User: The target is the ribonuclease P protein component from Candidatus Wolfebacteria.

Target sequence: MLQKFFRLPIQEWMKDKKSKTIAIKGNFFIVRKRENGKNFSRFGVLASAKVFRGAVKRNRIKRKIFEAIRVSGLCQIPGKDILISVLPVAAGLPEEKIMESLPIILEKI

Starting antibody Fv, numbered sequentially along each chain: VH: EVQLQQSGPELVKPGASVKISCKASGYTFKYHKMHWVKQSHGKSLEWVGYTFSSYNKIGYNQKFKSKATLTLDNSSRTAYMELRSLTSEDSAVYYCVRSDFDDDGIGVFYWGQGTTLTVSS VL: DIKMTQSPSSMYASLGERVTITCKASQGIENVLSWFQQKPGKSPKTLIYRADKLEDGVPSRFSGSGSGQDYSLTISSLEYEDMGIYYCLQAEASPWTFGAGTKLELK

Model: All structures here are predicted, and each verdict on binding is computed from them rather than measured.

User: The first step is VH S54R, in CDR-H2, where the serine has no consistent contact with the target. What happens?

Model: The design scores far above the start and becomes the current lead. VH Arg54 rests against target Ser72 and hydrogen-bonds to its backbone. Elsewhere, VH Lys33 gains a hydrogen bond to target Gln76, while VH Tyr31 leaves target Gly73. The longer side chain probably reaches a backbone group that serine cannot.

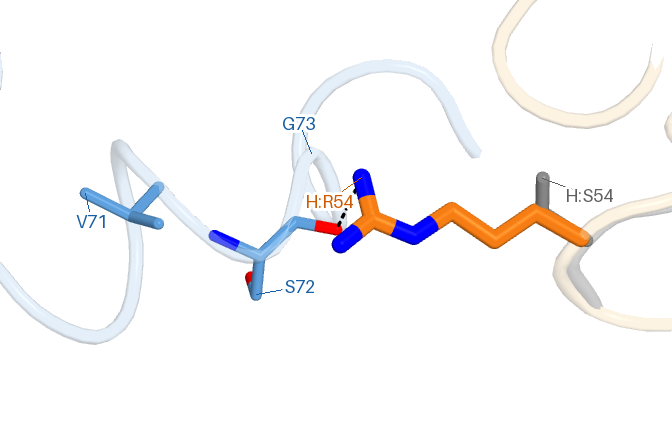
VH S54R beside target Val71, Ser72 and Gly73, with the old side chain gray, the new one orange and target residues blue. Only one of the repeated predictions is pictured each time, with dashes for its possible hydrogen bonds; the description keeps to bonds found in a majority of the models.

User: What about VH D100R + VL E30Y? VH Asp100 in CDR-H3 only grazes target Gln76, and VL Glu30 in CDR-L1 just brushes target Phe5.

Model: This is a far poorer predicted binder, so the lead stands. The complex has no reliable predicted arrangement from which to read contacts. Two acidic side chains give way to bulkier ones at the edge of the interface, but neither replacement can be blamed individually.

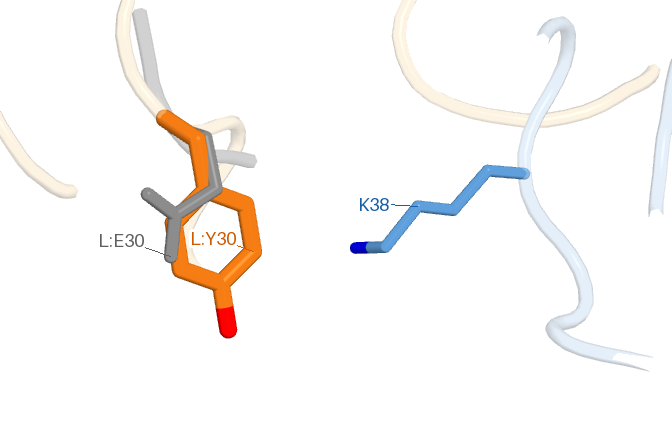
VL E30Y shown with target Lys38.

User: Next is VH Y31K + VL A93Y. VH Tyr31 in CDR-H1 now has no stable contact, and VL Ala93 in CDR-L3 hydrogen-bonds through its backbone to target Asn39.

Model: The pair scores above the current lead, and both replacements are carried forward. VL Tyr93 keeps the backbone bond and adds packing and a hydrogen bond with target Lys38, while VH Lys31 finds no lasting partner. A ring lying along the lysine's hydrocarbon stem is the likelier source of the gain, though this step does not separate the two changes.

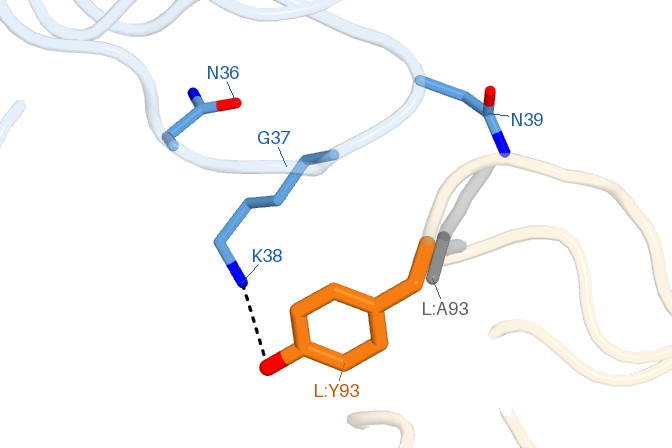
VL A93Y beside target Asn36, Gly37, Lys38 and Asn39.

User: How does VL W96S fare? This CDR-L3 tryptophan makes only glancing contact with target Asn39.

Model: It scores about level with the current lead and is not adopted. VL Ser96 hydrogen-bonds to target Asn39. VH Lys33 trades one bond to target Gln76 for packing and bonds to the backbone of target Asn39. The VH Lys31 backbone gains a bond to target Gln76, while VH Phe101 loses its own, along with its contact with target Phe5. Gains and losses appear to cancel.

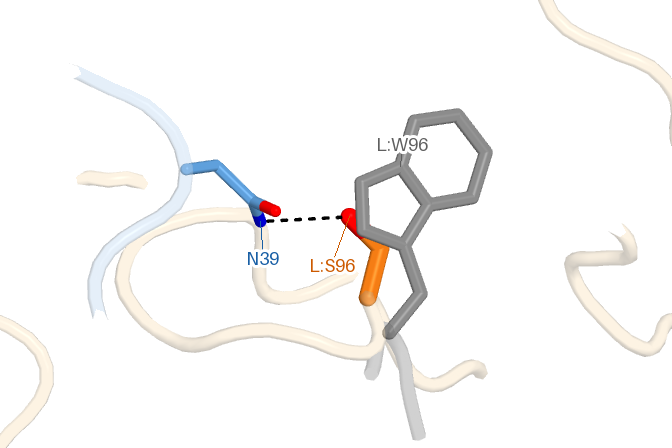
VL W96S beside target Asn39.

User: And VH D100Y, replacing the aspartate that skims target Gln76?

Model: Predicted binding is poorer, so aspartate stays. The tyrosine finds no steady contact, and its neighbours shift as in the previous step, with VH Phe101 losing target Phe5 and its backbone bond to target Gln76. A large ring here may disturb CDR-H3 while offering nothing in return.

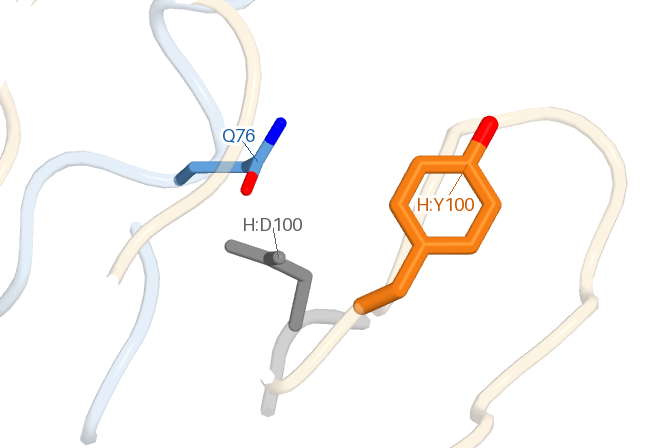
VH D100Y shown with target Gln76.

User: What does VL Y93T do? The tyrosine lies against target Lys38 and hydrogen-bonds to it, while its backbone bonds to target Asn39.

Model: The design scores below the current lead. Threonine keeps the backbone bond but loses target Lys38. Nearby, VL Glu92 comes away from target Phe40, and VL Ser94 switches its backbone bond from target Gly37 to Asn39. This single replacement shows that the tyrosine matters in the predictions, probably by covering the lysine and steadying the loop.

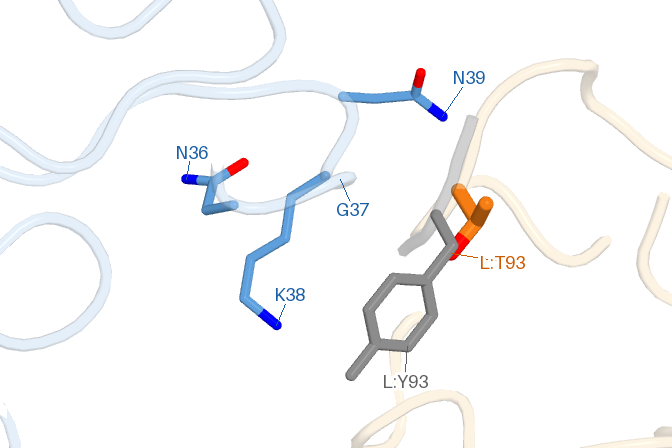
VL Y93T beside target residues Asn36 through Asn39.

User: Consider VH F101I. This CDR-H3 phenylalanine nestles among target Phe5, Phe6, Asn39 and Phe40, with a backbone hydrogen bond to target Gln76.

Model: Isoleucine makes a poorer predicted binder and is dropped. It touches only target Phe6 and Gln76, and the backbone bond is gone. Being hydrophobic is apparently not enough: a short, branched side chain seems unable to span the target's three phenylalanines as a flat ring does.

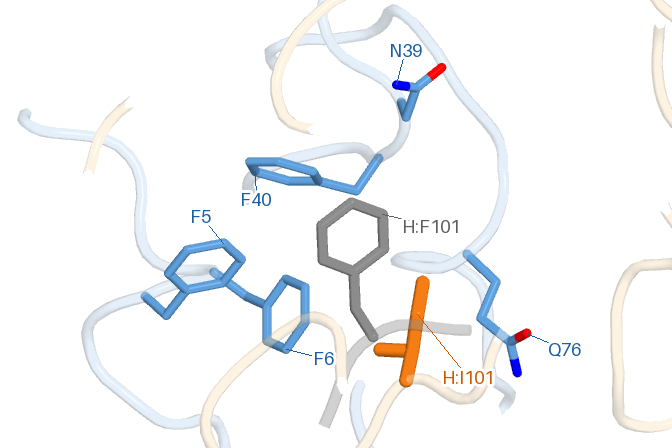
VH F101I with target Phe5, Phe6, Asn39, Phe40 and Gln76.

User: Then VH F101W + VL S94Y? That changes the same phenylalanine and the CDR-L3 serine whose backbone pairs with that of target Gly37.

Model: This pair falls far below the current lead, and its placement on the target is too uncertain to describe. Tryptophan might overfill the aromatic site, or tyrosine might crowd the close approach of the two backbones. The step cannot distinguish these possibilities.

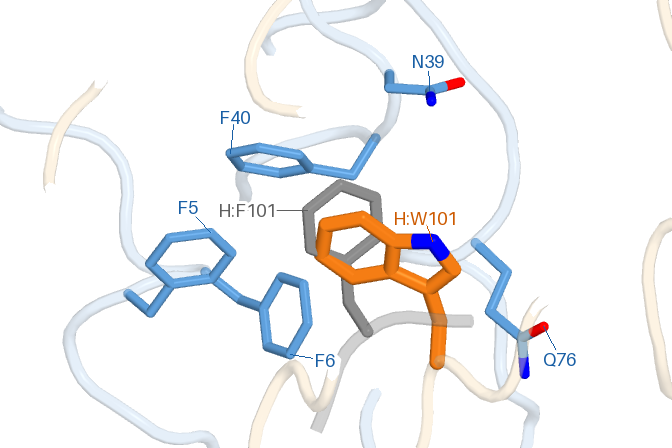
VH F101W with target Phe5, Phe6, Asn39, Phe40 and Gln76.

User: What comes of VH Y55H? The CDR-H2 tyrosine hydrogen-bonds to the backbone of target Ser72 and sits against target Ser72, Leu74 and Ile77.

Model: Predicted binding is essentially unchanged, and the lead keeps tyrosine. Histidine preserves the hydrogen bond and the packing with target Leu74 and Ile77. Both side chains combine a flat ring with a hydrogen-bond donor, which may be what this spot needs.

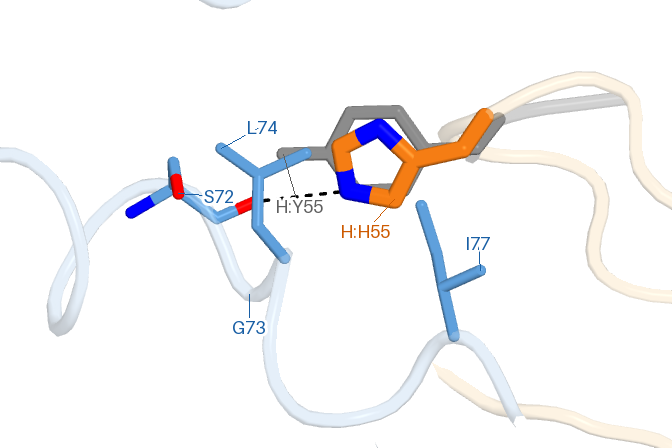
VH Y55H beside target Ser72, Gly73, Leu74 and Ile77.

User: In CDR-L3, VL Ala91 bonds through its backbone to target Asn39. How does VL A91Q compare?

Model: It roughly ties with the current lead and is not kept. Glutamine makes the same backbone bond, and VL Arg50 picks up contact with target Phe5. Since position 91 meets the target through its main chain, a longer side chain probably has little to add.

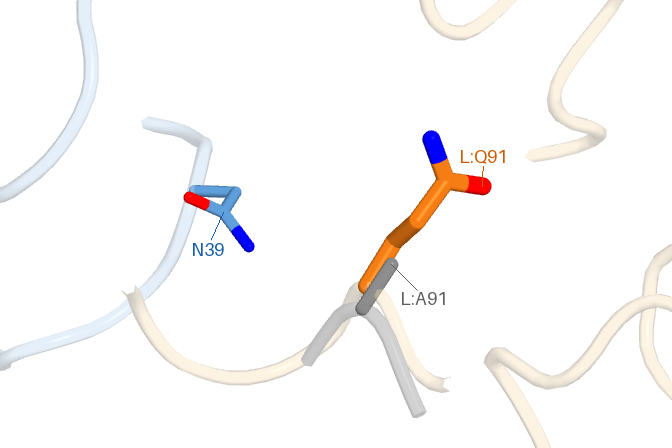
VL A91Q beside target Asn39.

User: Now take VH F101A + VH D102Y. VH Phe101 occupies the target's aromatic cluster, while neighbouring VH Asp102 hardly reaches target Phe6.

Model: The result is a poorer predicted binder than the lead. Both new residues form backbone hydrogen bonds to target Gln76, but neither packs into the cluster, and added contacts from VH Lys33 and VL Glu92 do not make up the difference. The likely reading is that a ring one position along cannot stand in for VH Phe101, although the two effects are not separated.

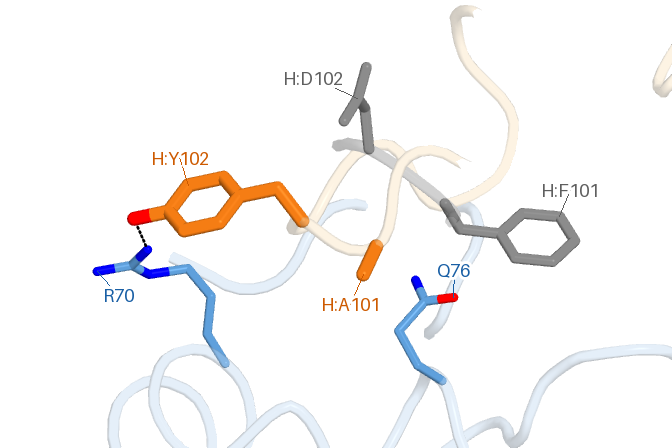
VH F101A + VH D102Y with target Arg70 and Gln76, the old binder superimposed on the new pose.

User: What about VH K33S + VH Y55T? VH Lys33 in CDR-H1 hydrogen-bonds to both backbone and side chain of target Gln76, and VH Tyr55 engages target Ser72, Leu74 and Ile77.

Model: It scores far below the current lead, with no dependable model of the complex. Both new side chains are much shorter, so they may fall short of their partners and release two anchors at once. How much each costs is unknown.

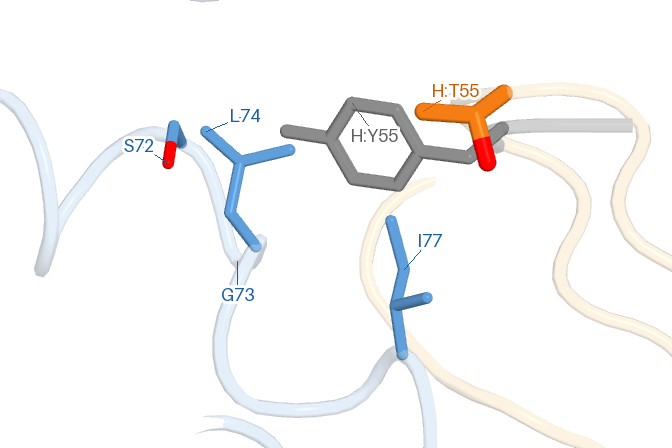
VH Y55T with target Ser72, Gly73, Leu74 and Ile77.

User: The next step is VL E92K. This CDR-L3 glutamate forms a salt bridge with target Lys38, touches target Phe40 and pairs backbone to backbone with target Asn39.

Model: The design scores below the lead and is set aside. VL Lys92 keeps the backbone bond and lies against target Lys38, but the salt bridge and the contact with target Phe40 disappear. Lost packing and two adjacent positive charges could both contribute.

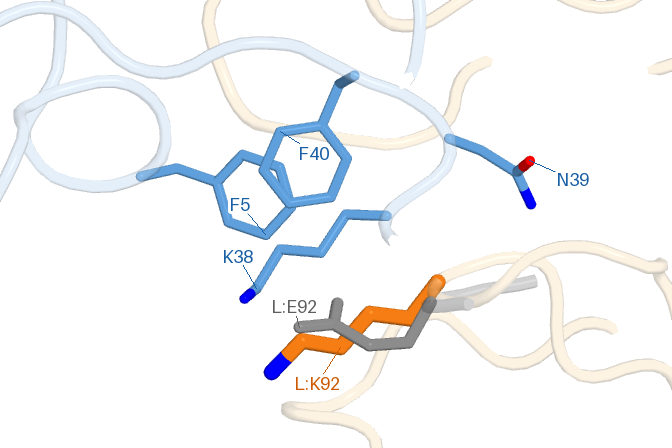
VL E92K with target Phe5, Lys38, Asn39 and Phe40.

User: How about VH F52Y + VH R54N, both in CDR-H2? VH Phe52 leans on target Gln76 and Ile77. VH Arg54 touches target Ser72 and, in the current lead, bonds to the backbones of target Val71 and Ser72.

Model: There is little change in predicted binding, so the lead is retained. VH Tyr52 keeps the packing and adds a bond to the backbone of target Gly73, while VH Asn54 holds only the bond to target Ser72. Position 54 may need a donor that reaches the backbone more than it needs a charge, though the tyrosine could be masking a loss.

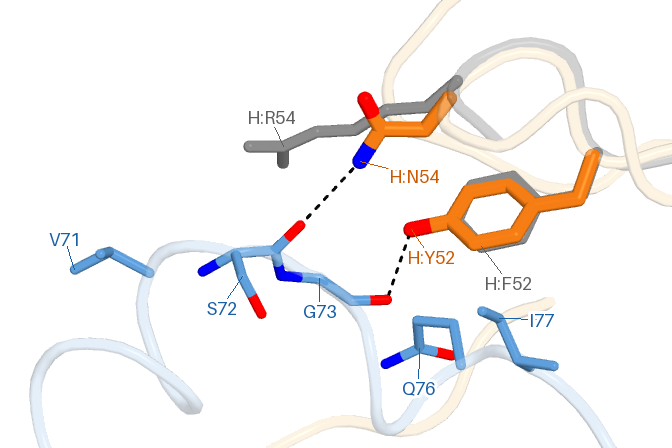
VH F52Y + VH R54N with target Val71, Ser72, Gly73, Gln76 and Ile77.

User: And VL E92Y, again replacing the glutamate that meets target Lys38, Asn39 and Phe40?

Model: This is a better predicted binder, and it becomes the current lead. VL Tyr92 packs against target Phe5, Lys38 and Phe40 and keeps the backbone bond with target Asn39. The salt bridge is therefore replaceable. Lysine and tyrosine both give it up, but tyrosine seems to more than repay the loss by joining the aromatic cluster without bringing a positive charge.

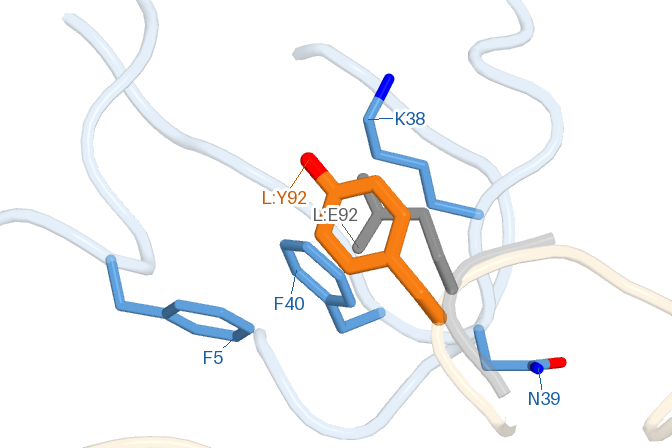
VL E92Y with target Phe5, Lys38, Asn39 and Phe40.

User: What follows from VH F101S + VL Y93W? VH Phe101 sits in that cluster, and VL Tyr93 rests on target Lys38 with a backbone bond to target Asn39.

Model: Together they score below the new lead. VH Ser101 merely grazes target Gln76, although VH Ile106 now reaches target Phe5 and Phe6. VL Trp93 keeps the tyrosine's contacts and adds target Gly37. The missing phenylalanine is the likelier cause, in line with the isoleucine result, and tryptophan's own effect remains unknown.

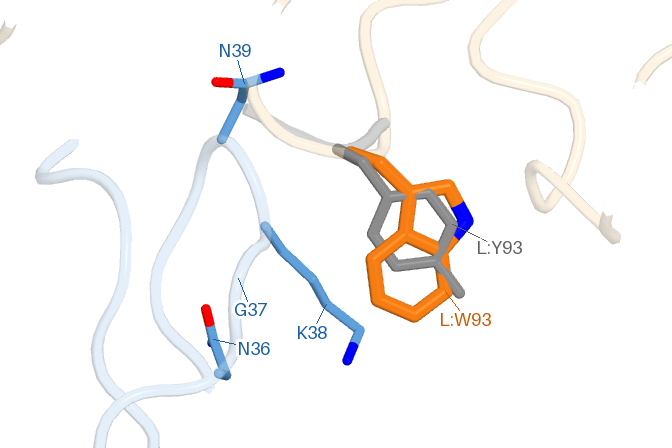
VL Y93W beside target Asn36, Gly37, Lys38 and Asn39.

User: What is the effect of VH Y55K? The tyrosine still bonds to the backbone of target Ser72 and covers target Leu74 and Ile77.

Model: Lysine gives a poorer predicted binder, so tyrosine remains. The new side chain touches both hydrophobic residues but loses the hydrogen bond. Since histidine keeps that bond and scores level, a rigid ring probably positions its donor better than a flexible chain can.

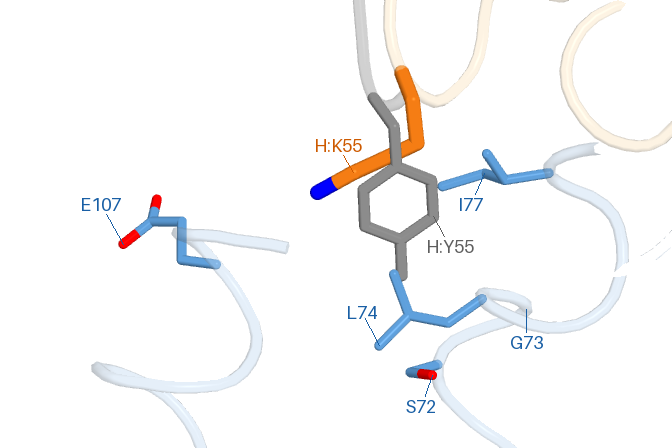
VH Y55K with target Ser72, Gly73, Leu74, Ile77 and Glu107.

User: And VL A91S, at the alanine whose backbone bonds to target Asn39?

Model: It scores on a par with the current lead and is not carried forward. The backbone bond persists. Elsewhere, VH Asp103 forms a salt bridge with target Arg70 and VH Asp100 settles against target Gln76, while VH Lys33 loses one bond to that glutamine. As with VL A91Q, the side chain seems to matter little.

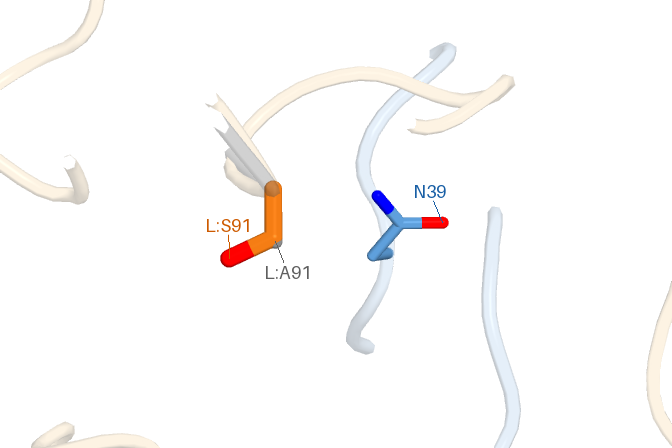
VL A91S beside target Asn39.

User: Which design is best overall, and what does this target want from a binder?

Model: The best carries VH Y31K + VH S54R + VL E92Y + VL A93Y. It scores far above the start, and its interface is predicted with confidence.

Final design: VH: EVQLQQSGPELVKPGASVKISCKASGYTFKKHKMHWVKQSHGKSLEWVGYTFSRYNKIGYNQKFKSKATLTLDNSSRTAYMELRSLTSEDSAVYYCVRSDFDDDGIGVFYWGQGTTLTVSS VL: DIKMTQSPSSMYASLGERVTITCKASQGIENVLSWFQQKPGKSPKTLIYRADKLEDGVPSRFSGSGSGQDYSLTISSLEYEDMGIYYCLQAYYSPWTFGAGTKLELK

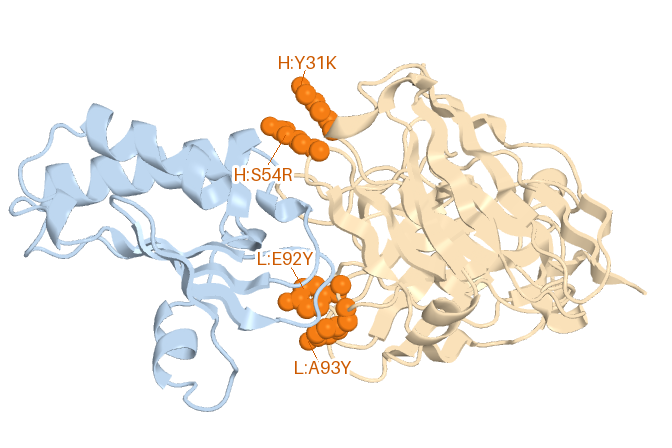
The whole final complex, with the target pale blue, the binder pale orange and side chains that differ from the start as orange spheres.

The predictions favor aromatic rings against target Phe5, Phe6 and Phe40, supplied by VH Phe101 and VL Tyr92, with VL Tyr93 alongside target Lys38. The backbone of VL residues 91 to 94 holds target Gly37 and Asn39. Alanine, serine and glutamine serve about equally at VL 91, and VL 96 tolerates serine.

On the target stretch from Ser72 to Pro78, they favor hydrogen-bond donors that reach the backbone, flanked by rings. VH Lys33 bonds to target Gln76, and VH Arg54 to target Ser72, with asparagine at VH 54 scoring similarly when paired with VH Tyr52. VH 55 suits a ring bearing a donor, either tyrosine or histidine, while VH Tyr50 and Phe52 cover target Pro78 and Ile77.

The predictions argue against giving up VH Phe101, placing a bulky residue at VH 100, shrinking VL 93 to threonine, or putting lysine at VL 92 or VH 55. They most strongly disfavor three pairs whose members cannot be judged separately: VH D100R + VL E30Y, VH F101W + VL S94Y, and VH K33S + VH Y55T.